User: How does a nanobody grip a site made mostly of β-strands, where greasy side chains, charged ones and exposed backbone lie side by side? The target is a transport-associated OB type 1 domain-containing protein from Helicobacter.

Target sequence: MNQLIGEIVAIKEAEGIAFIKVQGEGFVLGVMTLRGGLGVGERVRASFKESDVMVAHKQSEKISARNKFLSPIFSITHNEVLARVKFEFCGGEISSLISYEACKELGIEVGEEFFWFVKSNEIILERLG

Starting nanobody: QVQLVESGGGLVQAGGSLRLSCAASGNKNKDDFVGWYRQTPGSQRELVATIERYKKEDAGNTNYVDSVKGRFTISGDNAKNTVYLQMSSLKPEDTAVYYCNLVRLLTSGDGGRAYWGQGTQVTVSS

Folding the sequences together gives this model.
């Protein structure tokens, strides 16, 4: 489970759907949720699964995901089926769980920069007080 | 790279108005997220207002913290690459250094990076 800490800096709401922007140190995340109850200025934890993080080569020119970041890889662990890829991100880490086949096809290597991205509807926000 | 220059601060009496400006340069992507923050000595920097700017749209989504709703208006001028904070009905509690913050919305190696201005002092006398 990936977790990032930030502050809600924008909310746009229509018909029970809210698009929330969360700003942390060095990032802005877009989060789409069906619930209100959060306000601008609140501190939150943004959480998302490793399996919801996709990876793309840095030369991929246009990726439509709202949450896309270029980060260096510092760890790759795998078995015959799955690969866990860890990125350095804003003083912490982001983990992606992809197929080992995809990891090989992309040429993923430690020390190289790759895009990682996550869809805004896969992120869960929790108020921190 | 990206540079932000705030202006428009000063001394004003309670109930008065000021307009702050944040002029940006060096931002290659024209889709960005701009915020005004304020800070008093000994306190954390606090959010005031935000605006999303899009190259292809005249107006972006705006948001305000509760303490300034109805008194402050954030707006943008894409032609001048400038964001404004119109402050009205000013209170002594609004006294602070006001900072502009810009974050690019597209990822090109510096996505999510925040750029800060030097700040402009606003002093509201009672």
């Amino acid at each position: 489970m990936n977790q990032l800490i930030g502050e809600i800096v924008a909310i746009k709401e229509a018909e029970g759907i809210a698009f929330i922007k969360v700003q942390g140190e060095g990032f802005v995340l877009g989060v789409m949720t069906l619930r209100g109850g959060l306000g601008v200025g609140e501190r939150v934890r943004a959480s998302f699964k490793e399996s919801d993080v996709m990876v793309a080569h840095k030369q991929s020119e246009k990726i439509s995901a709202r949450n896309k970041f270029l980060s260096p890889i510092f760890s790759i662990t795998h078995n015959e089926v799955l690969a866990r890829v860890k990125f350095e991100f804003c003083g912490g880490e982001i983990s992606s769980l992809i197929s080992y086949e995809a990891c090989k096809e992309l040429g993923i290597e430690v020390g190289e920069e790759f895009f990682w991205f996550v869809k805004s509807n896969e992120i869960i926000l929790e108020r921190l007080g | 790279q990206v540079q932000l220059v705030e202006s428009g601060g000063g001394l004003v009496q309670a109930g008065g108005s000021l307009r702050l400006s944040c002029a940006a340069s060096g931002n290659k992507n024209k889709d960005d997220f701009v915020g005004w923050y304020r800070q008093t000595p000994g306190s954390q920097r606090e959010l005031v207002a935000t605006i999303e700017r899009y190259k292809k749209e005249d107006a972006g989504n705006t948001n305000y913290v509760d303490s300034v709703k109805g008194r402050f208006t954030i707006s943008g001028d894409n032609a001048k690459n400038t964001v404004y904070l119109q402050m009205s009905s000013l209170k002594p509690e609004d006294t602070a250094v006001y900072y502009c913050n810009l974050v690019r919305l597209l990822t090109s190696g510096d996505g999510g990076r925040a750029y800060w201005g030097q700040g402009t002092q606003v002093t509201v006398s009672s």

Model: It has to cover the nonpolar patches while finding partners for the polar groups it buries. All structures and binding changes here come from computational modelling of the interface, not from measurement. Numbering runs sequentially along each chain, with no antibody scheme applied.

User: Does R113S, in the binder's CDR3, raise, lower or preserve binding?

Model: It is predicted to preserve it. Arg113 only grazes the target's Gly26, and serine does the same, so the long charged side chain seems to add little. The starting design stays.

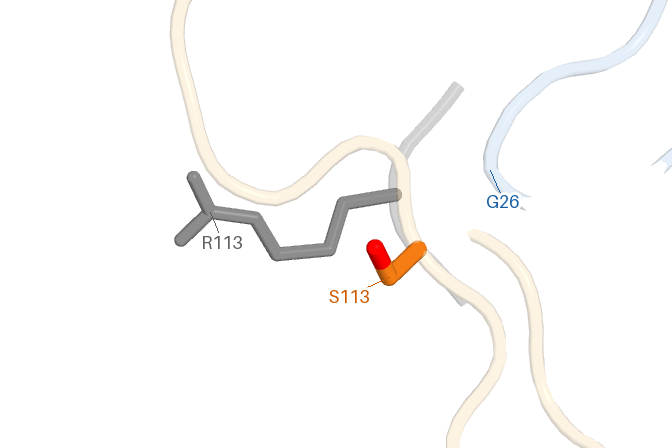
R113S near the target's Gly26, with the old side chain gray, the new one orange and target residues blue. In every panel, a dashed line is a polar contact in that particular model; the discussion ignores those that don't recur across predictions.

User: What impact does T50L, in CDR2, have on binding strength?

Model: Predicted strength falls sharply. Thr50 rests against the target's Val9 and hydrogen bonds to its backbone, whereas the leucine variant has no reliable pose. Leucine is larger and lacks a hydroxyl, so it probably crowds the strand and leaves that backbone unpartnered. Thr50 stays.

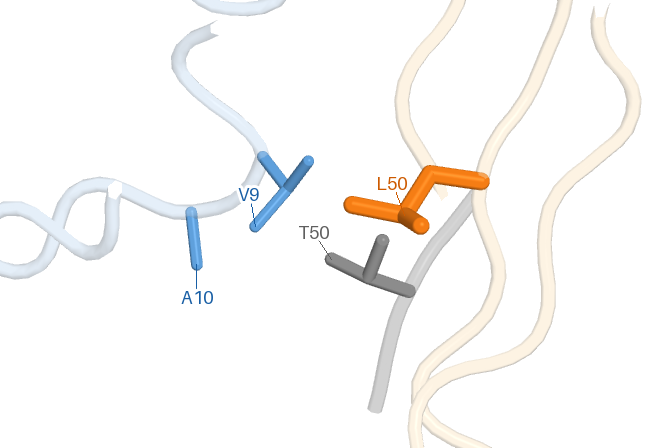
T50L with the target's Val9 and Ala10.

User: With G109S, in CDR3, is binding tightened or loosened?

Model: Seemingly neither, in the model. Glycine and serine both just brush the target's Leu70, and the added hydroxyl finds no steady partner. The change is not kept.

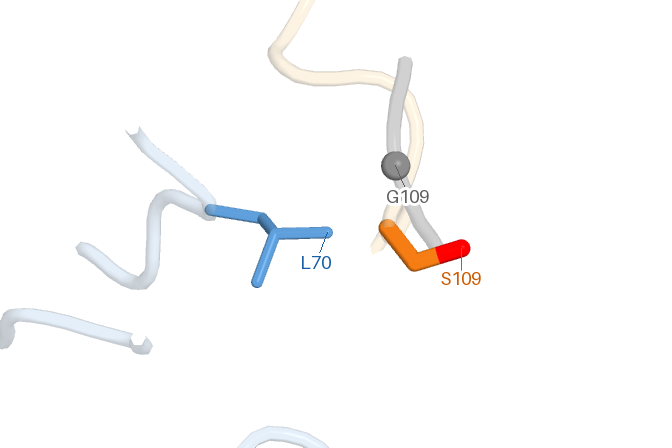
G109S beside the target's Leu70.

User: Tighter or looser after G112R, in the same loop?

Model: Looser, by prediction. Gly112 makes a backbone-to-backbone hydrogen bond with the target's Phe27, and with arginine the binder cannot be placed with confidence. A long, charged side chain may be hard to fit where the main chains come so close. The starting design stands.

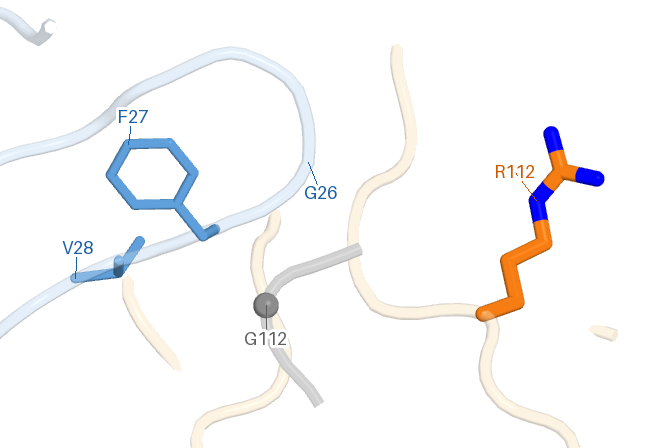
G112R laid onto the earlier design's pose, with the target's Gly26, Phe27 and Val28.

User: Which way does affinity move with E52S, in CDR2?

Model: Steeply downward, in the prediction. Glu52 lies against the target's Lys21 and forms a salt bridge with it. Serine has neither the reach nor the charge, which may be why no dependable pose emerges. Glu52 stays.

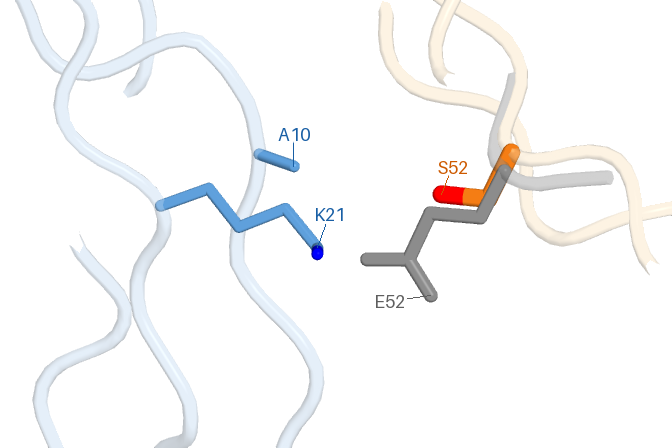
E52S with the target's Ala10 and Lys21.

User: Does G112A raise, lower or preserve binding?

Model: It raises predicted binding. Ala112 packs against the target's Phe27, and its backbone hydrogen bond moves from Phe27 to Gly26. Elsewhere, binder Leu47 gains contact with target Gly41, binder Leu105 replaces Val103 against target Val28, and binder Tyr37 loses its hydrogen bond to target Gln23. A methyl group apparently fits where arginine does not. This becomes the best design so far.

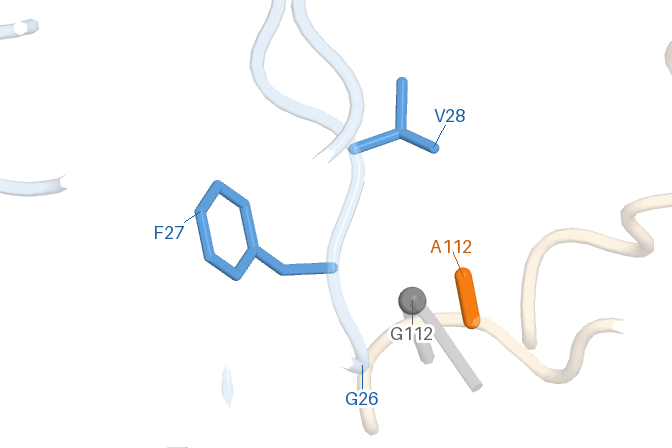
G112A with the target's Gly26, Phe27 and Val28.

User: How does F33H, in CDR1, affect binding strength?

Model: Computed strength drops a long way. In the best design so far, Phe33 covers the target's Ala10 and Lys21, while histidine sits against Val9 instead. The smaller, more polar ring is probably a poor cover for a methyl group and lysine's hydrocarbon stem. Phe33 stays.

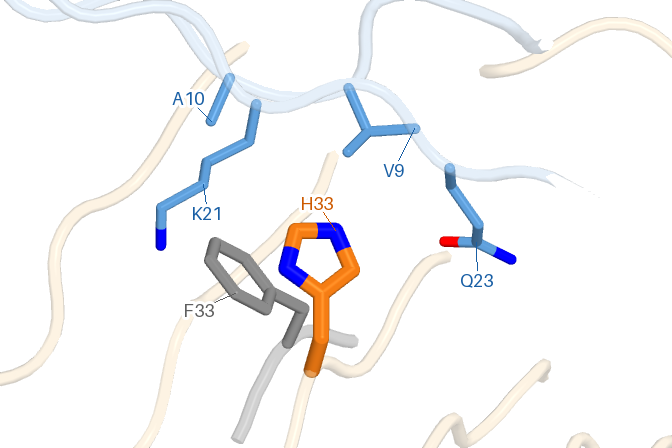
F33H among the target's Val9, Ala10, Lys21 and Gln23.

User: Does G111P, in CDR3, tighten or loosen binding?

Model: It loosens it, going by the model. Gly111 lightly touches the target's Gly26 and Phe69, and proline retains only Gly26. Binder Thr107 gains a hydrogen bond to target Lys68 through backbone, but binder Leu47 leaves target Gly41. Proline's rigid ring may force the loop into a less suitable shape, so glycine remains.

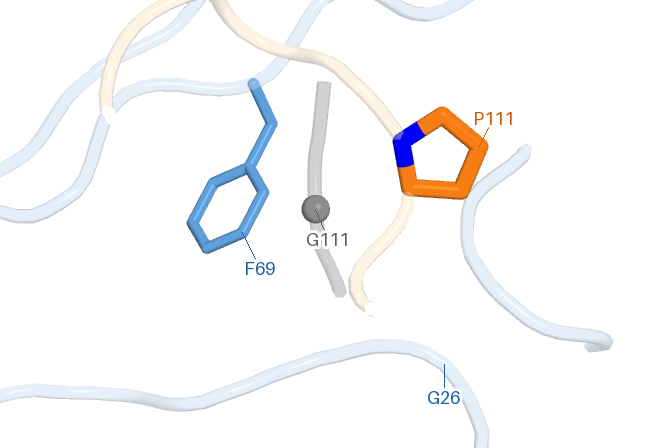
G111P near the target's Gly26 and Phe69.

User: Tighter or looser after V103L, also in CDR3?

Model: The prediction is looser. Val103 hardly reaches the target's Gln23 and Val28. Leucine packs against both, but the binder's Leu105 loses its hold on Val28. The two leucines may compete for one patch, so the added bulk displaces a useful contact. Val103 stays.

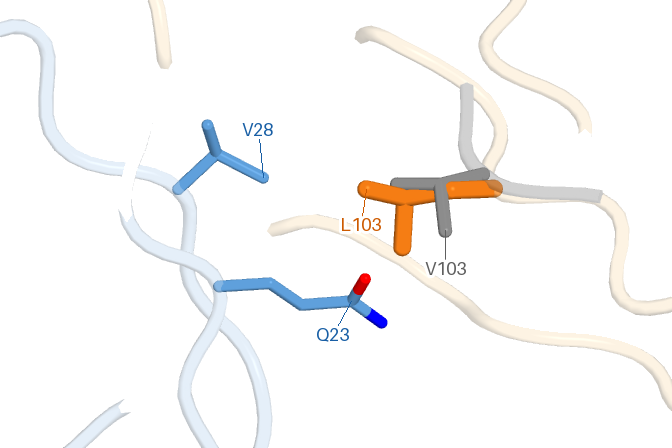
V103L with the target's Gln23 and Val28.

User: In which direction does G109T move affinity?

Model: Upward, as modelled. Gly109 by now shares a backbone hydrogen bond with the target's Leu70, and threonine trades it for packing against Phe69. Binder Phe33 also reaches target Val28, while binder Asp110 gains hydrogen bonds to the backbone of target Val28 and Asn67. Threonine's methyl-bearing branch may shape the loop in a way serine does not, though serine was tried before Ala112 was present. This is the new best design so far, carrying G112A/G109T.

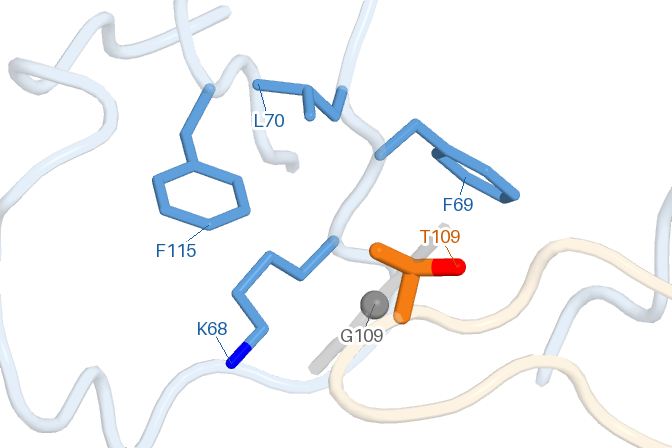
G109T with the target's Lys68, Phe69, Leu70 and Phe115.

User: Is binding raised, lowered or preserved by E52V?

Model: It is predicted to be greatly lowered. Valine cannot keep Glu52's salt bridge to the target's Lys21, and the model settles on no trustworthy pose. Small polar and small greasy replacements both fare badly, suggesting that this position needs glutamate's charge, reach or both. Glu52 is retained.

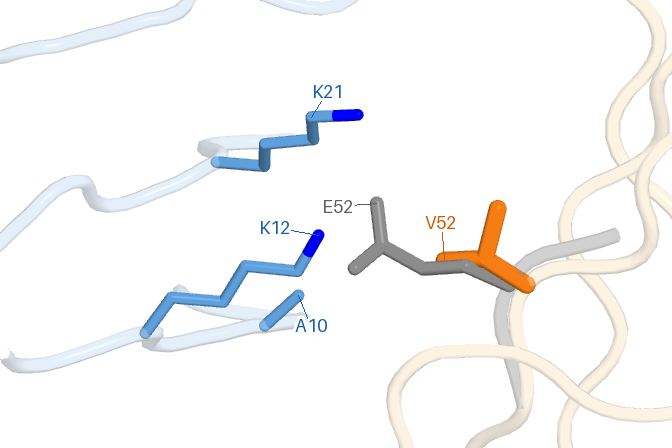
E52V laid onto the earlier design's pose, with the target's Ala10, Lys12 and Lys21.

User: What does L105Q, in CDR3, do to binding strength?

Model: Predicted strength decreases. Leu105 packs against the target's Val28, which glutamine only skims, and binder Thr109 comes away from target Phe69. A polar amide is presumably a poor match for valine's hydrocarbon surface. Leu105 stays.

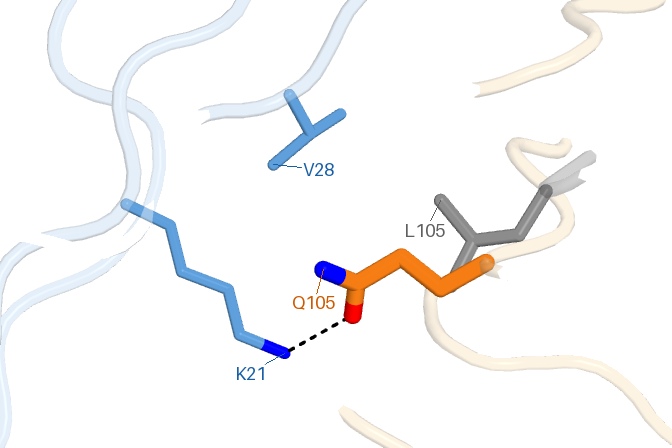
L105Q with the target's Lys21 and Val28.

User: With D110G, in CDR3, is binding tightened or loosened?

Model: Tightened, according to the model. Asp110 hydrogen bonds to the backbone of the target's Val28, Asn67 and Lys68 and lies against Asn67 and Phe69. Glycine merely brushes Lys68 and Phe69, while binder Thr109 swaps its Phe69 packing for a backbone hydrogen bond with target Leu70. The contacts alone do not explain the gain. Perhaps glycine eases strain or avoids the cost of burying a charge. The best design so far now carries G112A/G109T/D110G.

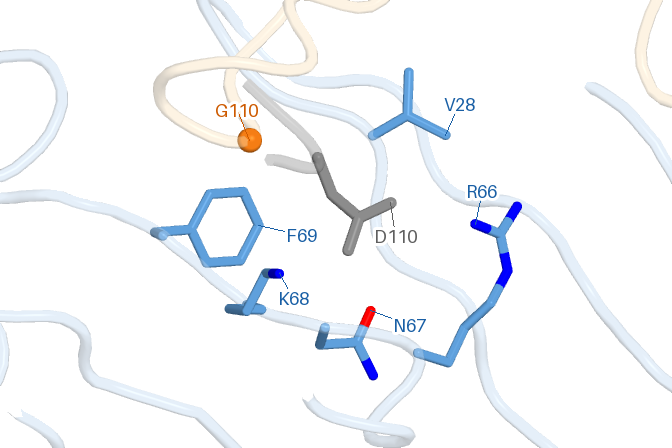
D110G with the target's Val28, Asn67, Lys68 and Phe69.

User: Tighter or looser after E57D, in CDR2?

Model: Neither, really, by prediction. Glu57 only glances off the target's Lys12, and the shorter aspartate makes no lasting contact. So faint a touch seems to matter little, and the change is not carried forward.

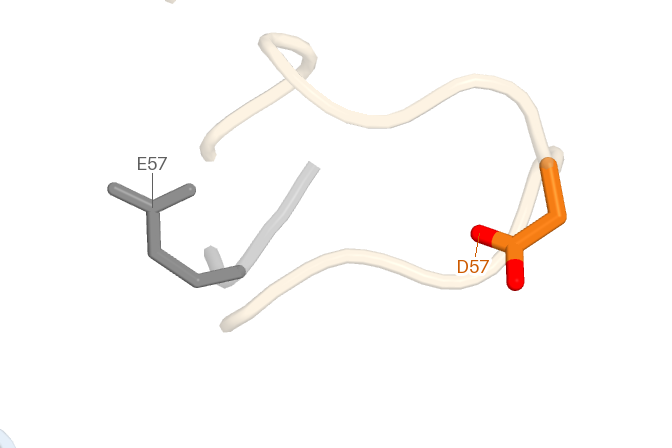
E57D, with the old binder laid onto the new pose and no target residue close enough to draw.

User: Where does affinity go with L105I?

Model: Predicted affinity stays about where it is. Isoleucine packs against the target's Val28 as leucine does, and binder Thr109 adds packing on target Leu70 without evident benefit. Set beside glutamine, this suggests that nonpolar character matters more here than exact branching. Leu105 remains.

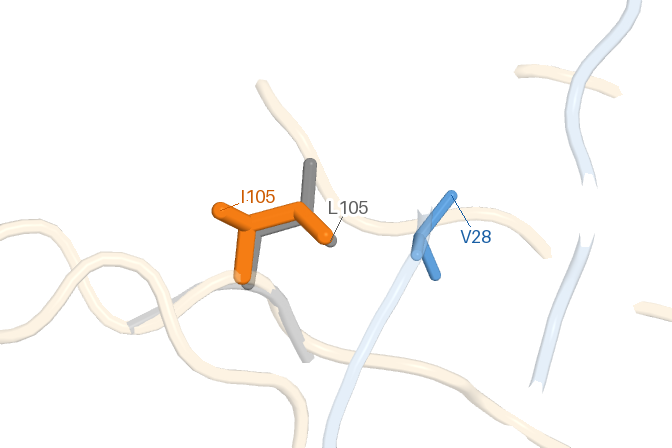
L105I against the target's Val28.

User: Does K55D, in CDR2, raise, lower or preserve binding?

Model: The model expects it to preserve binding. Neither lysine nor aspartate holds any steady contact with the target, which probably explains why reversing the charge does so little. Lys55 stays.

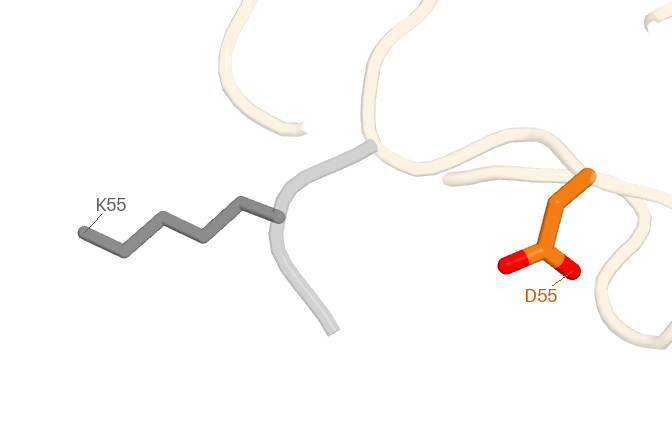
K55D, with the old binder laid onto the new pose and no target residue near enough to show.

User: What is the impact of A114T, in CDR3, on binding strength?

Model: Computed strength is essentially unaffected. Alanine and threonine both sit at the fringe of the target's Gln23, and the hydroxyl gains no hydrogen bond. Ala114 is kept.

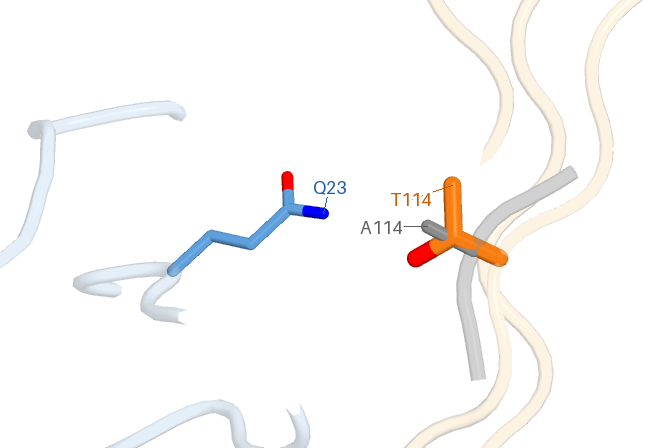
A114T near the target's Gln23.

User: Which design comes out best overall?

Model: The one carrying G109T/D110G/G112A, all in CDR3. It is predicted to bind far better than the starting nanobody, and its interface is modelled with confidence.

Final sequence: QVQLVESGGGLVQAGGSLRLSCAASGNKNKDDFVGWYRQTPGSQRELVATIERYKKEDAGNTNYVDSVKGRFTISGDNAKNTVYLQMSSLKPEDTAVYYCNLVRLLTSTGGARAYWGQGTQVTVSS

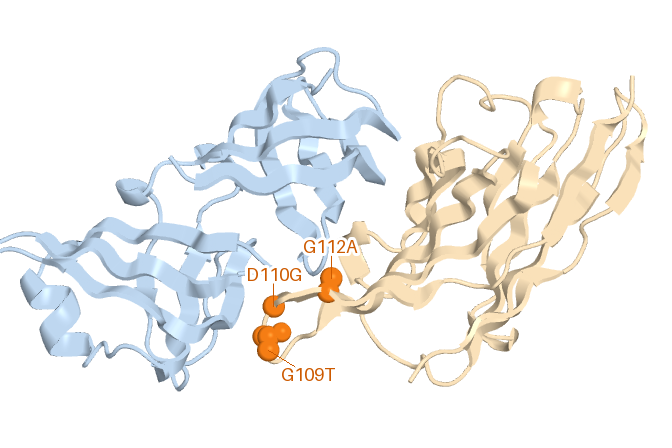
The whole final complex, with the target pale blue, the binder pale orange and side chains that differ from the start as orange spheres.

User: So what does this target want from a binder?

Model: The predictions favor three groups of contacts. First, along the target strand from Glu7 to Ile11, they favor small polar side chains that bond to backbone: binder Thr50 to Val9, and Asn63 to Ile11. Binder Phe33 supplies a nonpolar ring over target Val9 and Val28. The framework also takes part, with Tyr37 bonding to target Glu7, Leu47 covering Glu7, Val9 and Gly41, and Val65 resting on Val40. Asn63 and these three were never varied, so their importance is inferred from the structure.

Second, the target's lysines appear to want acidic partners within reach. Binder Glu52 pairs with Lys21, and Asp58, also untested, bridges Lys12 and Lys21.

Third, the predictions favor a compact CDR3. Leucine or isoleucine at 105 covers target Val28, Ala112 packs on Phe27 and bonds to Gly26's backbone, and Thr109 pairs its backbone with Leu70's. Glycine suits 110 and 111.

They disfavor losing the acid at binder position 52, leucine at 50 or 103, histidine at 33, glutamine at 105, proline at 111 and arginine at 112. The changes tried at 55, 57, 113 and 114, which touch the target faintly or not at all, make little predicted difference.